Designing a minibinder for a DUF4375 domain-containing protein

How does a small helical protein grip a surface where acidic side chains lie beside aromatic rings and a glycine-rich loop? Covering nonpolar groups is usually favorable, but taking water away from a charge has a cost. This is the problem posed by a site on a DUF4375 domain-containing protein from Myxococcota. All structures and binding outcomes here are computed, not measured.

Target sequence: MAWAAEWYGRHEPVVDRWLHELEAAQDPSWPAAEHAAFCLVHHRASETDGRPDWEAFDVTGFLFQDLPEGGTVGLQGPVEEFFDHLVEIFRRFVEADLVDAERGEEWLAELTEAREDFLVFFDEERPWEEREAIWLRRLGRERVA

Starting binder sequence: DELEALFQNFLKNVEEAFQRFLSAVESSDSEEEIERSFRRFIRSVEFNVFLFAFRLRRYARRQ

The predicted pose of the binder on its target:
């Protein structure tokens, strides 16, 4: 637990600054932005045994396994807005040197590549078969590998 | 007051997480499913504790 508190504290100034920017711009999405930022930070804290870091960040596992299975980690507001908030806050973590620059750019590319699949996957109006197909493509063999 | 609202929101979120856990237990077919559901509930509580703490720190800075 002490490691988790320190981990959250490390990211908190970046998150707080971003939220202040959104509030100052009167952007009504700032509560969803807050939620997205904490989904990322919490994911790493909850997946790390010991001192958290970004080294083992699994973009596919985060987007398509942990977020769908999280109890209170569900989406707030439009899914497009939530996803774009995830990318933006992660970019800010990279810019603040909380994430290694080279690895951070690779993970940002993975996030960007996954956008359309994520939007389809979280669209409850789509047939489960389409969502299952994404699950199998993204998680089937890749998780085992 | 704003502080009371933050605390009440935290309690509400934890209660919702617990109700989701109870629903999952009620519909579960195995001990493994129940254990997975309990771990999910614990992670949800942890998430809300840190979110509440973050919101408290922001509130305090504005005072």
């Amino acid at each position: 637990m002490a490691w988790a508190a320190e981990w959250y504290g490390r990211h908190e100034p970046v998150v707080d600054r971003w939220l202040h920017e959104l509030e100052a711009a009167q952007d009504p999405s700032w509560p969803a932005a807050e939620h997205a930022a904490f989904c990322l930070v919490h994911h790493r804290a909850s997946e790390t045994d010991g001192r958290p870091d970004w080294e083992a960040f699994d973009v596919t596992g985060f987007l398509f396994q942990d977020l769908p299975e999280g109890g209170t980690v569900g989406l707030q507001g439009p899914v497009e807005e939530f996803f774009d908030h995830l990318v933006e806050i992660f970019r800010r973590f990279v810019e603040a040197d909380l994430v290694d620059a080279e690895r951070g750019e690779e993970w940002l590319a993975e996030l960007t590549e996954a956008r359309e699949d994520f939007l389809v996957f979280f669209d409850e109006e789509r047939p489960w078969e389409e969502r299952e197909a994404i699950w199998l493509r993204r998680l089937g063999r890749e998780r085992v590998a | 007051d704003e502080l009371e609202a933050l605390f009440q929101n935290f309690l509400k979120n934890v209660e919702e997480a617990f109700q989701r856990f109870l629903s999952a237990v009620e519909s579960s077919d195995s001990e493994e499913e129940i254990e997975r559901s309990f771990r999910r509930f614990i992670r949800s509580v942890e998430f809300n504790v840190f979110l509440f703490a973050f919101r408290l720190r922001r509130y305090a800075r504005r005072q």

The 63-residue binder initially meets the target through helix 2. Its F47, F50, L51 and F54 gather around target F38, while R55, R57, R58 and R61 form salt bridges and R40 rests against target E69. Each variant makes replacements in the best design so far and is compared with it.

Q: What happens with R40->A and R58->E, both in helix 2?

A: The variant is far less likely to bind, by the model, and has no reliable placement. Alanine shortens the side chain that met target E69. Binder R58 paired with target D16 and touched L19, so glutamate there may be repelled, though the replacements cannot be judged separately.

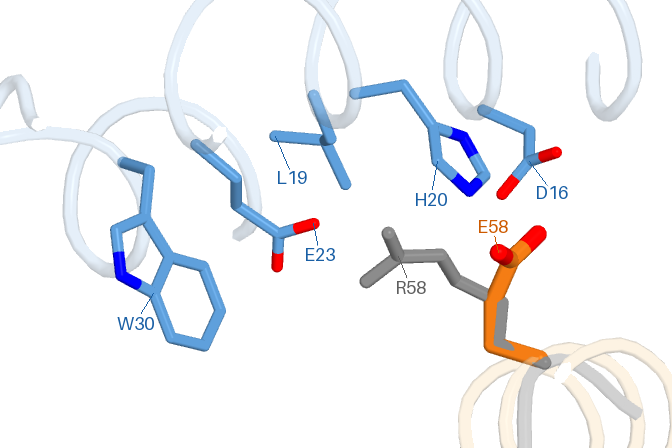
R58->E overlaid on the earlier design's pose, with the old side chain gray, the new one orange, and target residues including D16, L19 and E23 blue. Here and below, any dashes link polar atoms that lie close in one sampled model; the description keeps to bonds found in a majority of the models.

Q: How do R43->K and L51->F in helix 2 fare?

A: Together they are predicted to be helpful, and both are carried forward. Binder L51 touched only target F38, whereas the larger phenylalanine also reaches E34 and H35, plausibly filling the space better. Binder F54 loses its contact with target E34. K43 grazes target E69, where arginine had no steady partner.

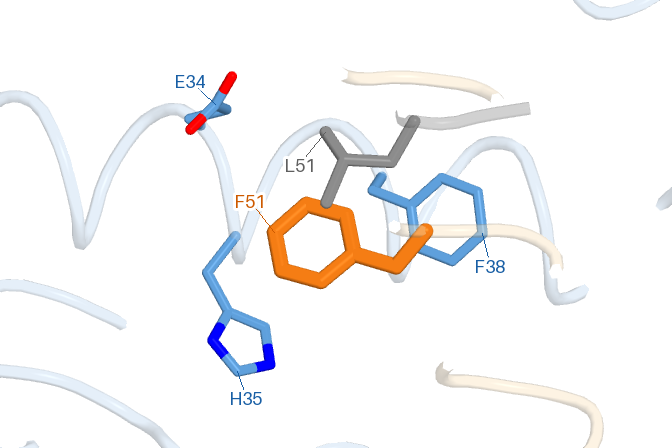
L51->F beside target E34, H35 and F38.

Q: What follows from R20->W in helix 1 with R61->F in helix 2?

A: The pair is predicted to be very harmful. Binder R20 lay against target V73, and R61 formed salt bridges with target E12 and D16. Neither aromatic replacement finds a lasting contact, so the added bulk seems to offer nothing in return.

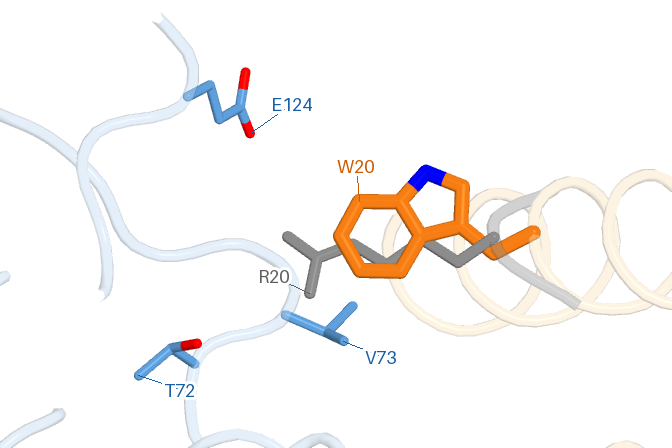
R20->W with target T72, V73 and E124.

Q: What does R58->Q do alone?

A: By the model, binding becomes far less likely, with no dependable pose. Binder R58 bridged target D16 and E34 while leaning on L19. Glutamine can form hydrogen bonds but is shorter and neutral, suggesting that charge, reach or both matter here.

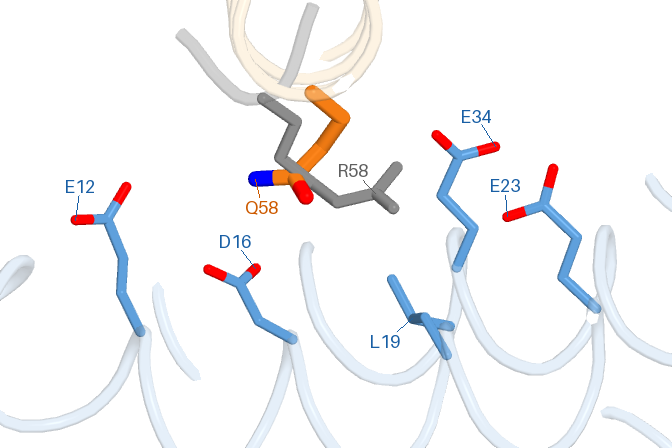
R58->Q near target D16, L19 and E34.

Q: How does R61->K compare?

A: It is predicted to be harmful. Lysine keeps the packing and salt bridge with target E12 but loses D16. Arginine's broad, charged tip probably spans these carboxylates better than a compact amine.

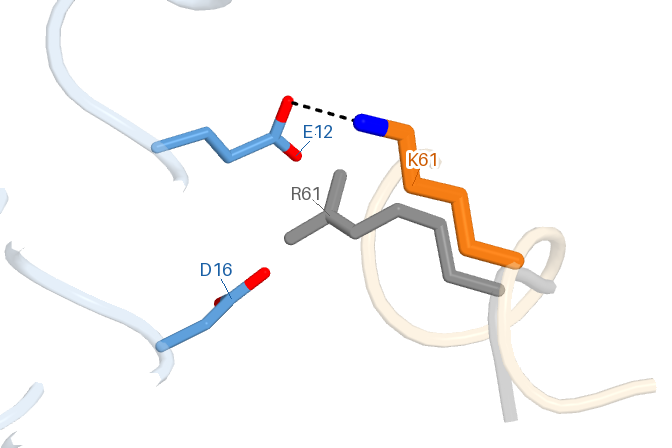
R61->K with target E12 and D16.

Q: What about N13->Y in helix 1 with F51->L?

A: This variant is much less likely to bind, by the model, and cannot be placed with confidence. Binder N13 only brushed target V73 and G74, while F51 covered target E34, H35 and F38. The starting design docked with leucine at 51, so the bulky tyrosine may share the blame.

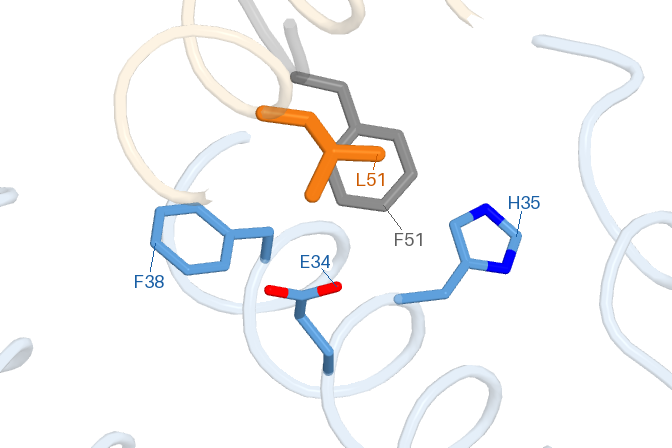
F51->L beside target E34, H35 and F38.

Q: What results from E16->H in helix 1 and F54->L in helix 2?

A: The combination is predicted to be very harmful, leaving no convincing bound arrangement. Binder E16 touched target V73 and hydrogen-bonded to the G74 backbone, and F54 lay against target E12 and F38. Disturbing either patch could be responsible.

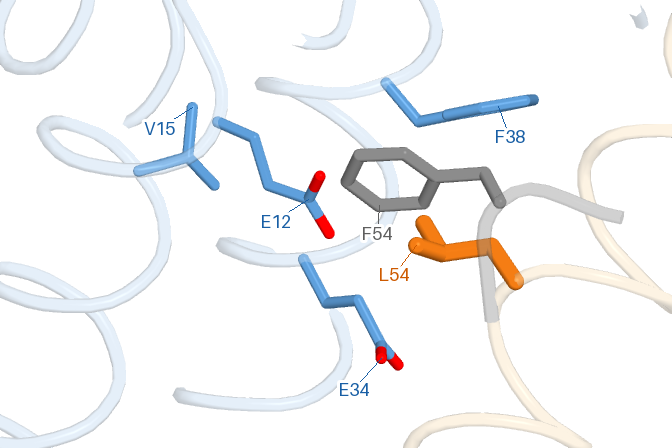
F54->L among target E12, V15, E34 and F38.

Q: And F54->I by itself?

A: The model makes binding far less likely and settles on no trustworthy pose. Isoleucine is hydrophobic too, so the fit against target E12 and F38 appears to depend on phenylalanine's size or flat ring.

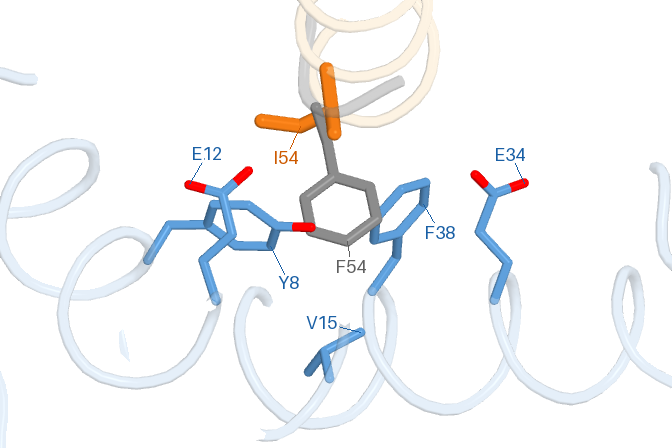
F54->I with target Y8, E12 and F38.

Q: How do R57->H and R58->T, neighbors in helix 2, affect the design?

A: They are predicted to be strongly harmful, and the binder's position becomes uncertain. R57 paired with target E12, and R58 with target D16 and E34. Threonine and mostly neutral histidine are shorter and probably cannot replace those attractions.

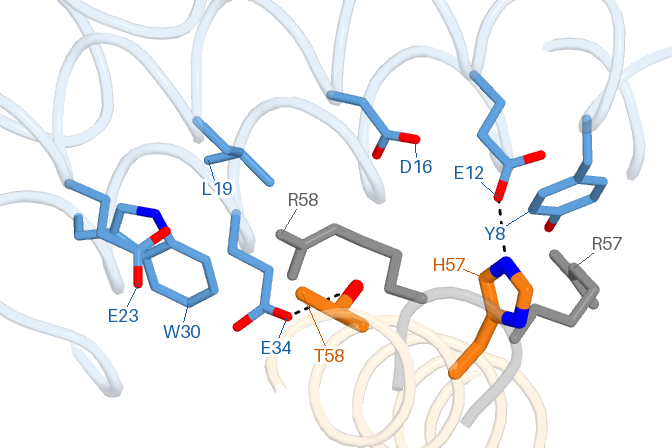
R57->H and R58->T near target E12, D16, L19 and E34.

Q: What is the effect of F51->I with R55->F in helix 2?

A: Binding is far less likely, by the model, and no clear pose emerges. The variant gives up the ring against target E34, H35 and F38, along with binder R55's salt bridge to target E34. A ring one helical turn along apparently does not compensate.

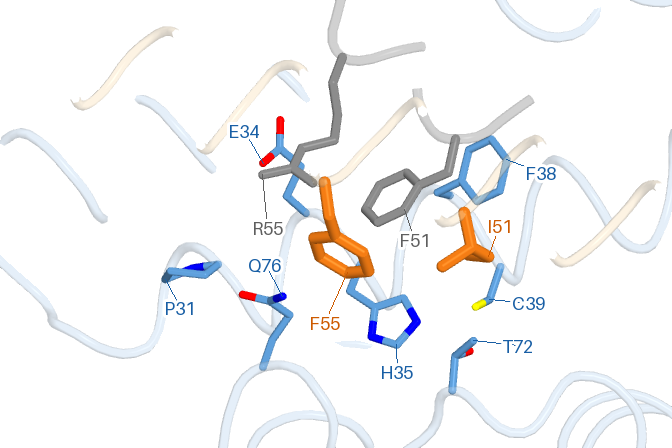
F51->I and R55->F near target E34, H35 and F38.

Q: What happens with R40->L and R61->N?

A: The pair is predicted to be harmful. Leucine rests on target E69 as arginine did. Binder N61 hydrogen-bonds to target E12, but the salt bridges to E12 and D16 are gone, making position 61 the likelier cause.

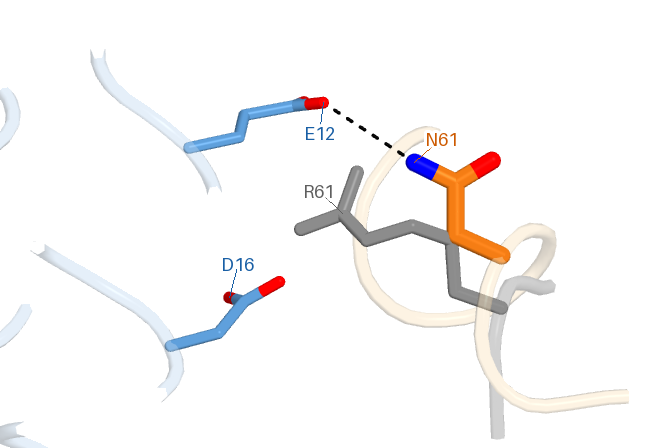
R61->N with target E12 and D16.

Q: How do E16->Q and F51->Y fare?

A: The variant is less likely to bind, by the model. Glutamine preserves the contacts with target V73 and G74, while tyrosine keeps target H35 and F38 but loses E34. Binder R58 and R61 stop packing against target L19 and E12, respectively. Binder S44 gains a hydrogen bond to the target E69 backbone, and F47 reaches target G70. The added hydroxyl may shift how the helix sits.

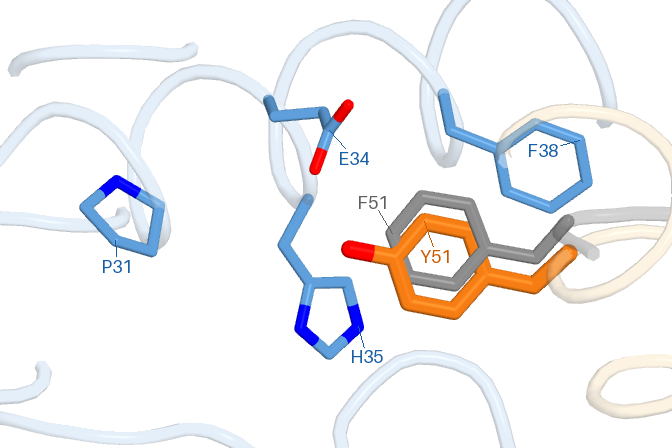
F51->Y beside target P31, E34, H35 and F38.

Q: What follows from E16->I in helix 1 and N48->Q in helix 2?

A: Binding is more likely, by the model, and both replacements are kept. Isoleucine stays against target V73 without the hydrogen bond to G74. Binder Q48 only skims target V73, as asparagine did, and binder R20 loses its contact there. A nonpolar neighbor may suit valine better than glutamate does, but neither replacement is tested alone.

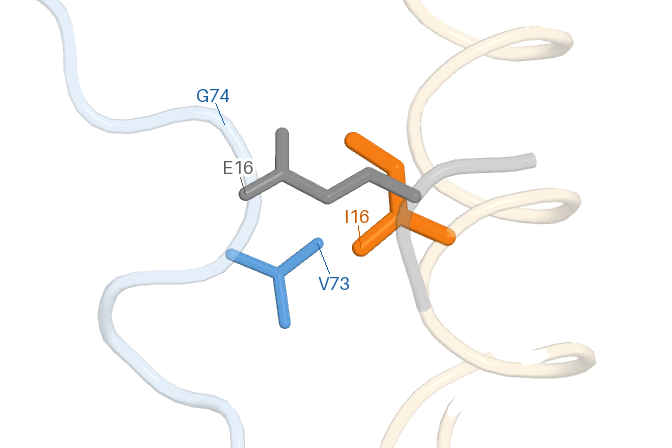
E16->I with target V73 and G74.

Q: What does R40->I do?

A: It is predicted to be helpful and joins the best design so far. Isoleucine lies against target E69, as arginine did, while binder K43 now packs there too and forms salt bridges with target D66 and E69. Removing a nearby positive charge may let the lysine settle between these acids.

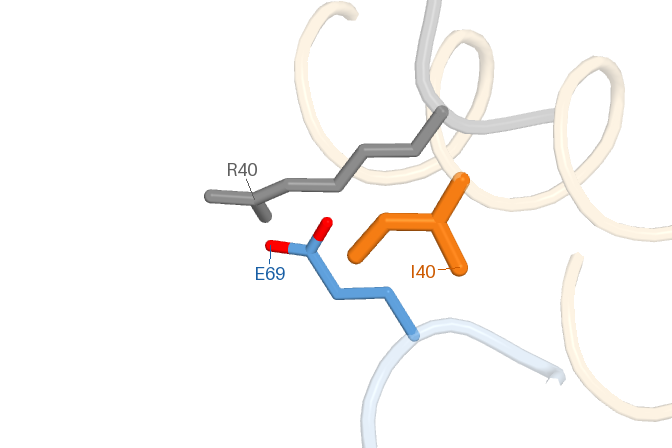
R40->I beside target E69.

Q: What about K43->F and F50->Y in helix 2?

A: By the model, this variant is less likely to bind. Phenylalanine at 43 trades salt bridges with target D66 and E69 for packing against target R44. Tyrosine at 50 retains target Y8, F38 and H42, and binder S44 gains a hydrogen bond to the target E69 backbone. The lost charge seems the more plausible cause.

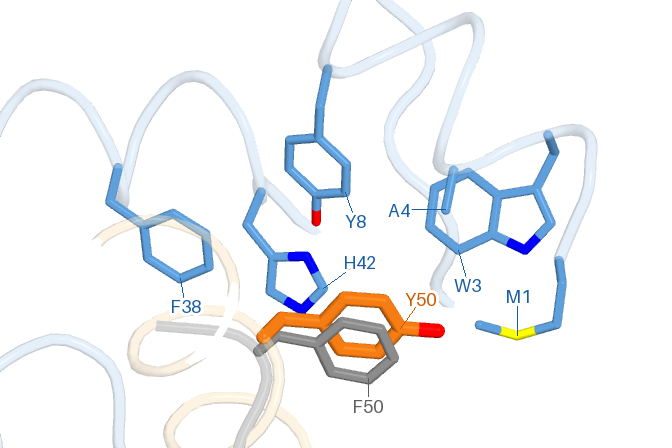
F50->Y among target Y8, F38 and H42.

Q: How does R55->K compare?

A: It is predicted to be harmless but brings no clear gain, so arginine stays. Lysine still lies against target E34 without forming the salt bridge, which suggests that this particular bridge adds little.

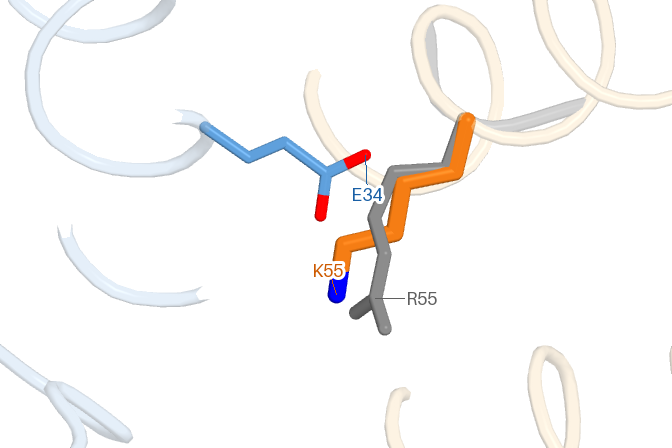
R55->K beside target E34.

Q: What results from A17->D in helix 1 with R57->K?

A: The pair is predicted to be very harmful. Lysine keeps the salt bridge to target E12, and binder position 17 exchanges a glancing contact with target V73 for one with G70. Binder K43, however, loses its hold on target D66 and E69. Aspartate may disturb the fit near this acidic loop, though the contacts do not fully explain so large a drop.

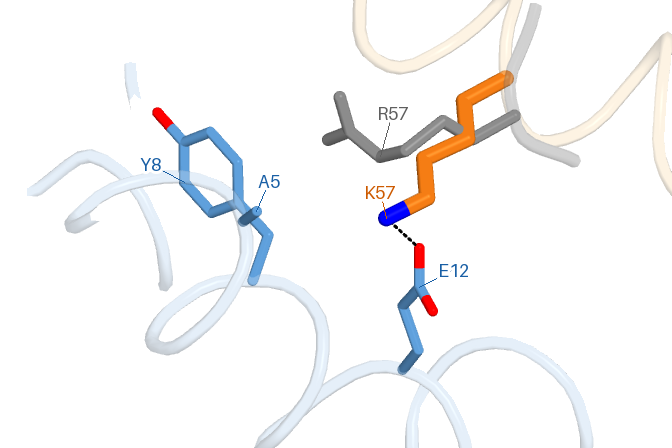
R57->K with target A5, Y8 and E12.

The best design overall carries E16->I, R40->I, R43->K, N48->Q and L51->F. By the model, it is far more likely to bind than the starting design, and its interface is confidently predicted.

Final binder sequence: DELEALFQNFLKNVEIAFQRFLSAVESSDSEEEIERSFRIFIKSVEFQVFFFAFRLRRYARRQ

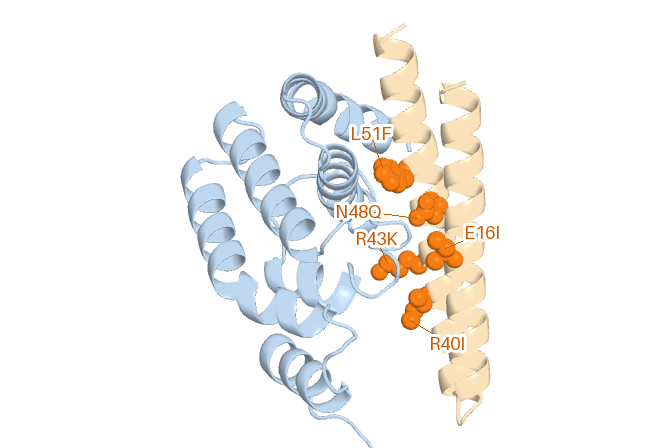
The final complex, with the target pale blue, the binder pale orange, and side chains that differ from the start as orange spheres.

The predictions favor an aromatic center flanked by positive charges. Binder F47, F50, F51 and F54 surround target F38, with the clearest case for phenylalanine at 54. On one side, binder R57, R58 and R61 meet target E12, D16 and E34, and single replacements support arginine at 58 and 61. Position 55 accepts lysine.

On the other side, the predictions favor isoleucine at binder position 40, with K43 pairing with target D66 and E69, and binder R36 also reaching E69. In the final complex, binder I16 and R20 rest on target V73, whose backbone hydrogen-bonds to binder Q48. The modelled results argue against swapping the rings at 51 and 54 for aliphatic side chains, shortening or neutralizing 58 and 61, and trading salt bridges for aromatic bulk.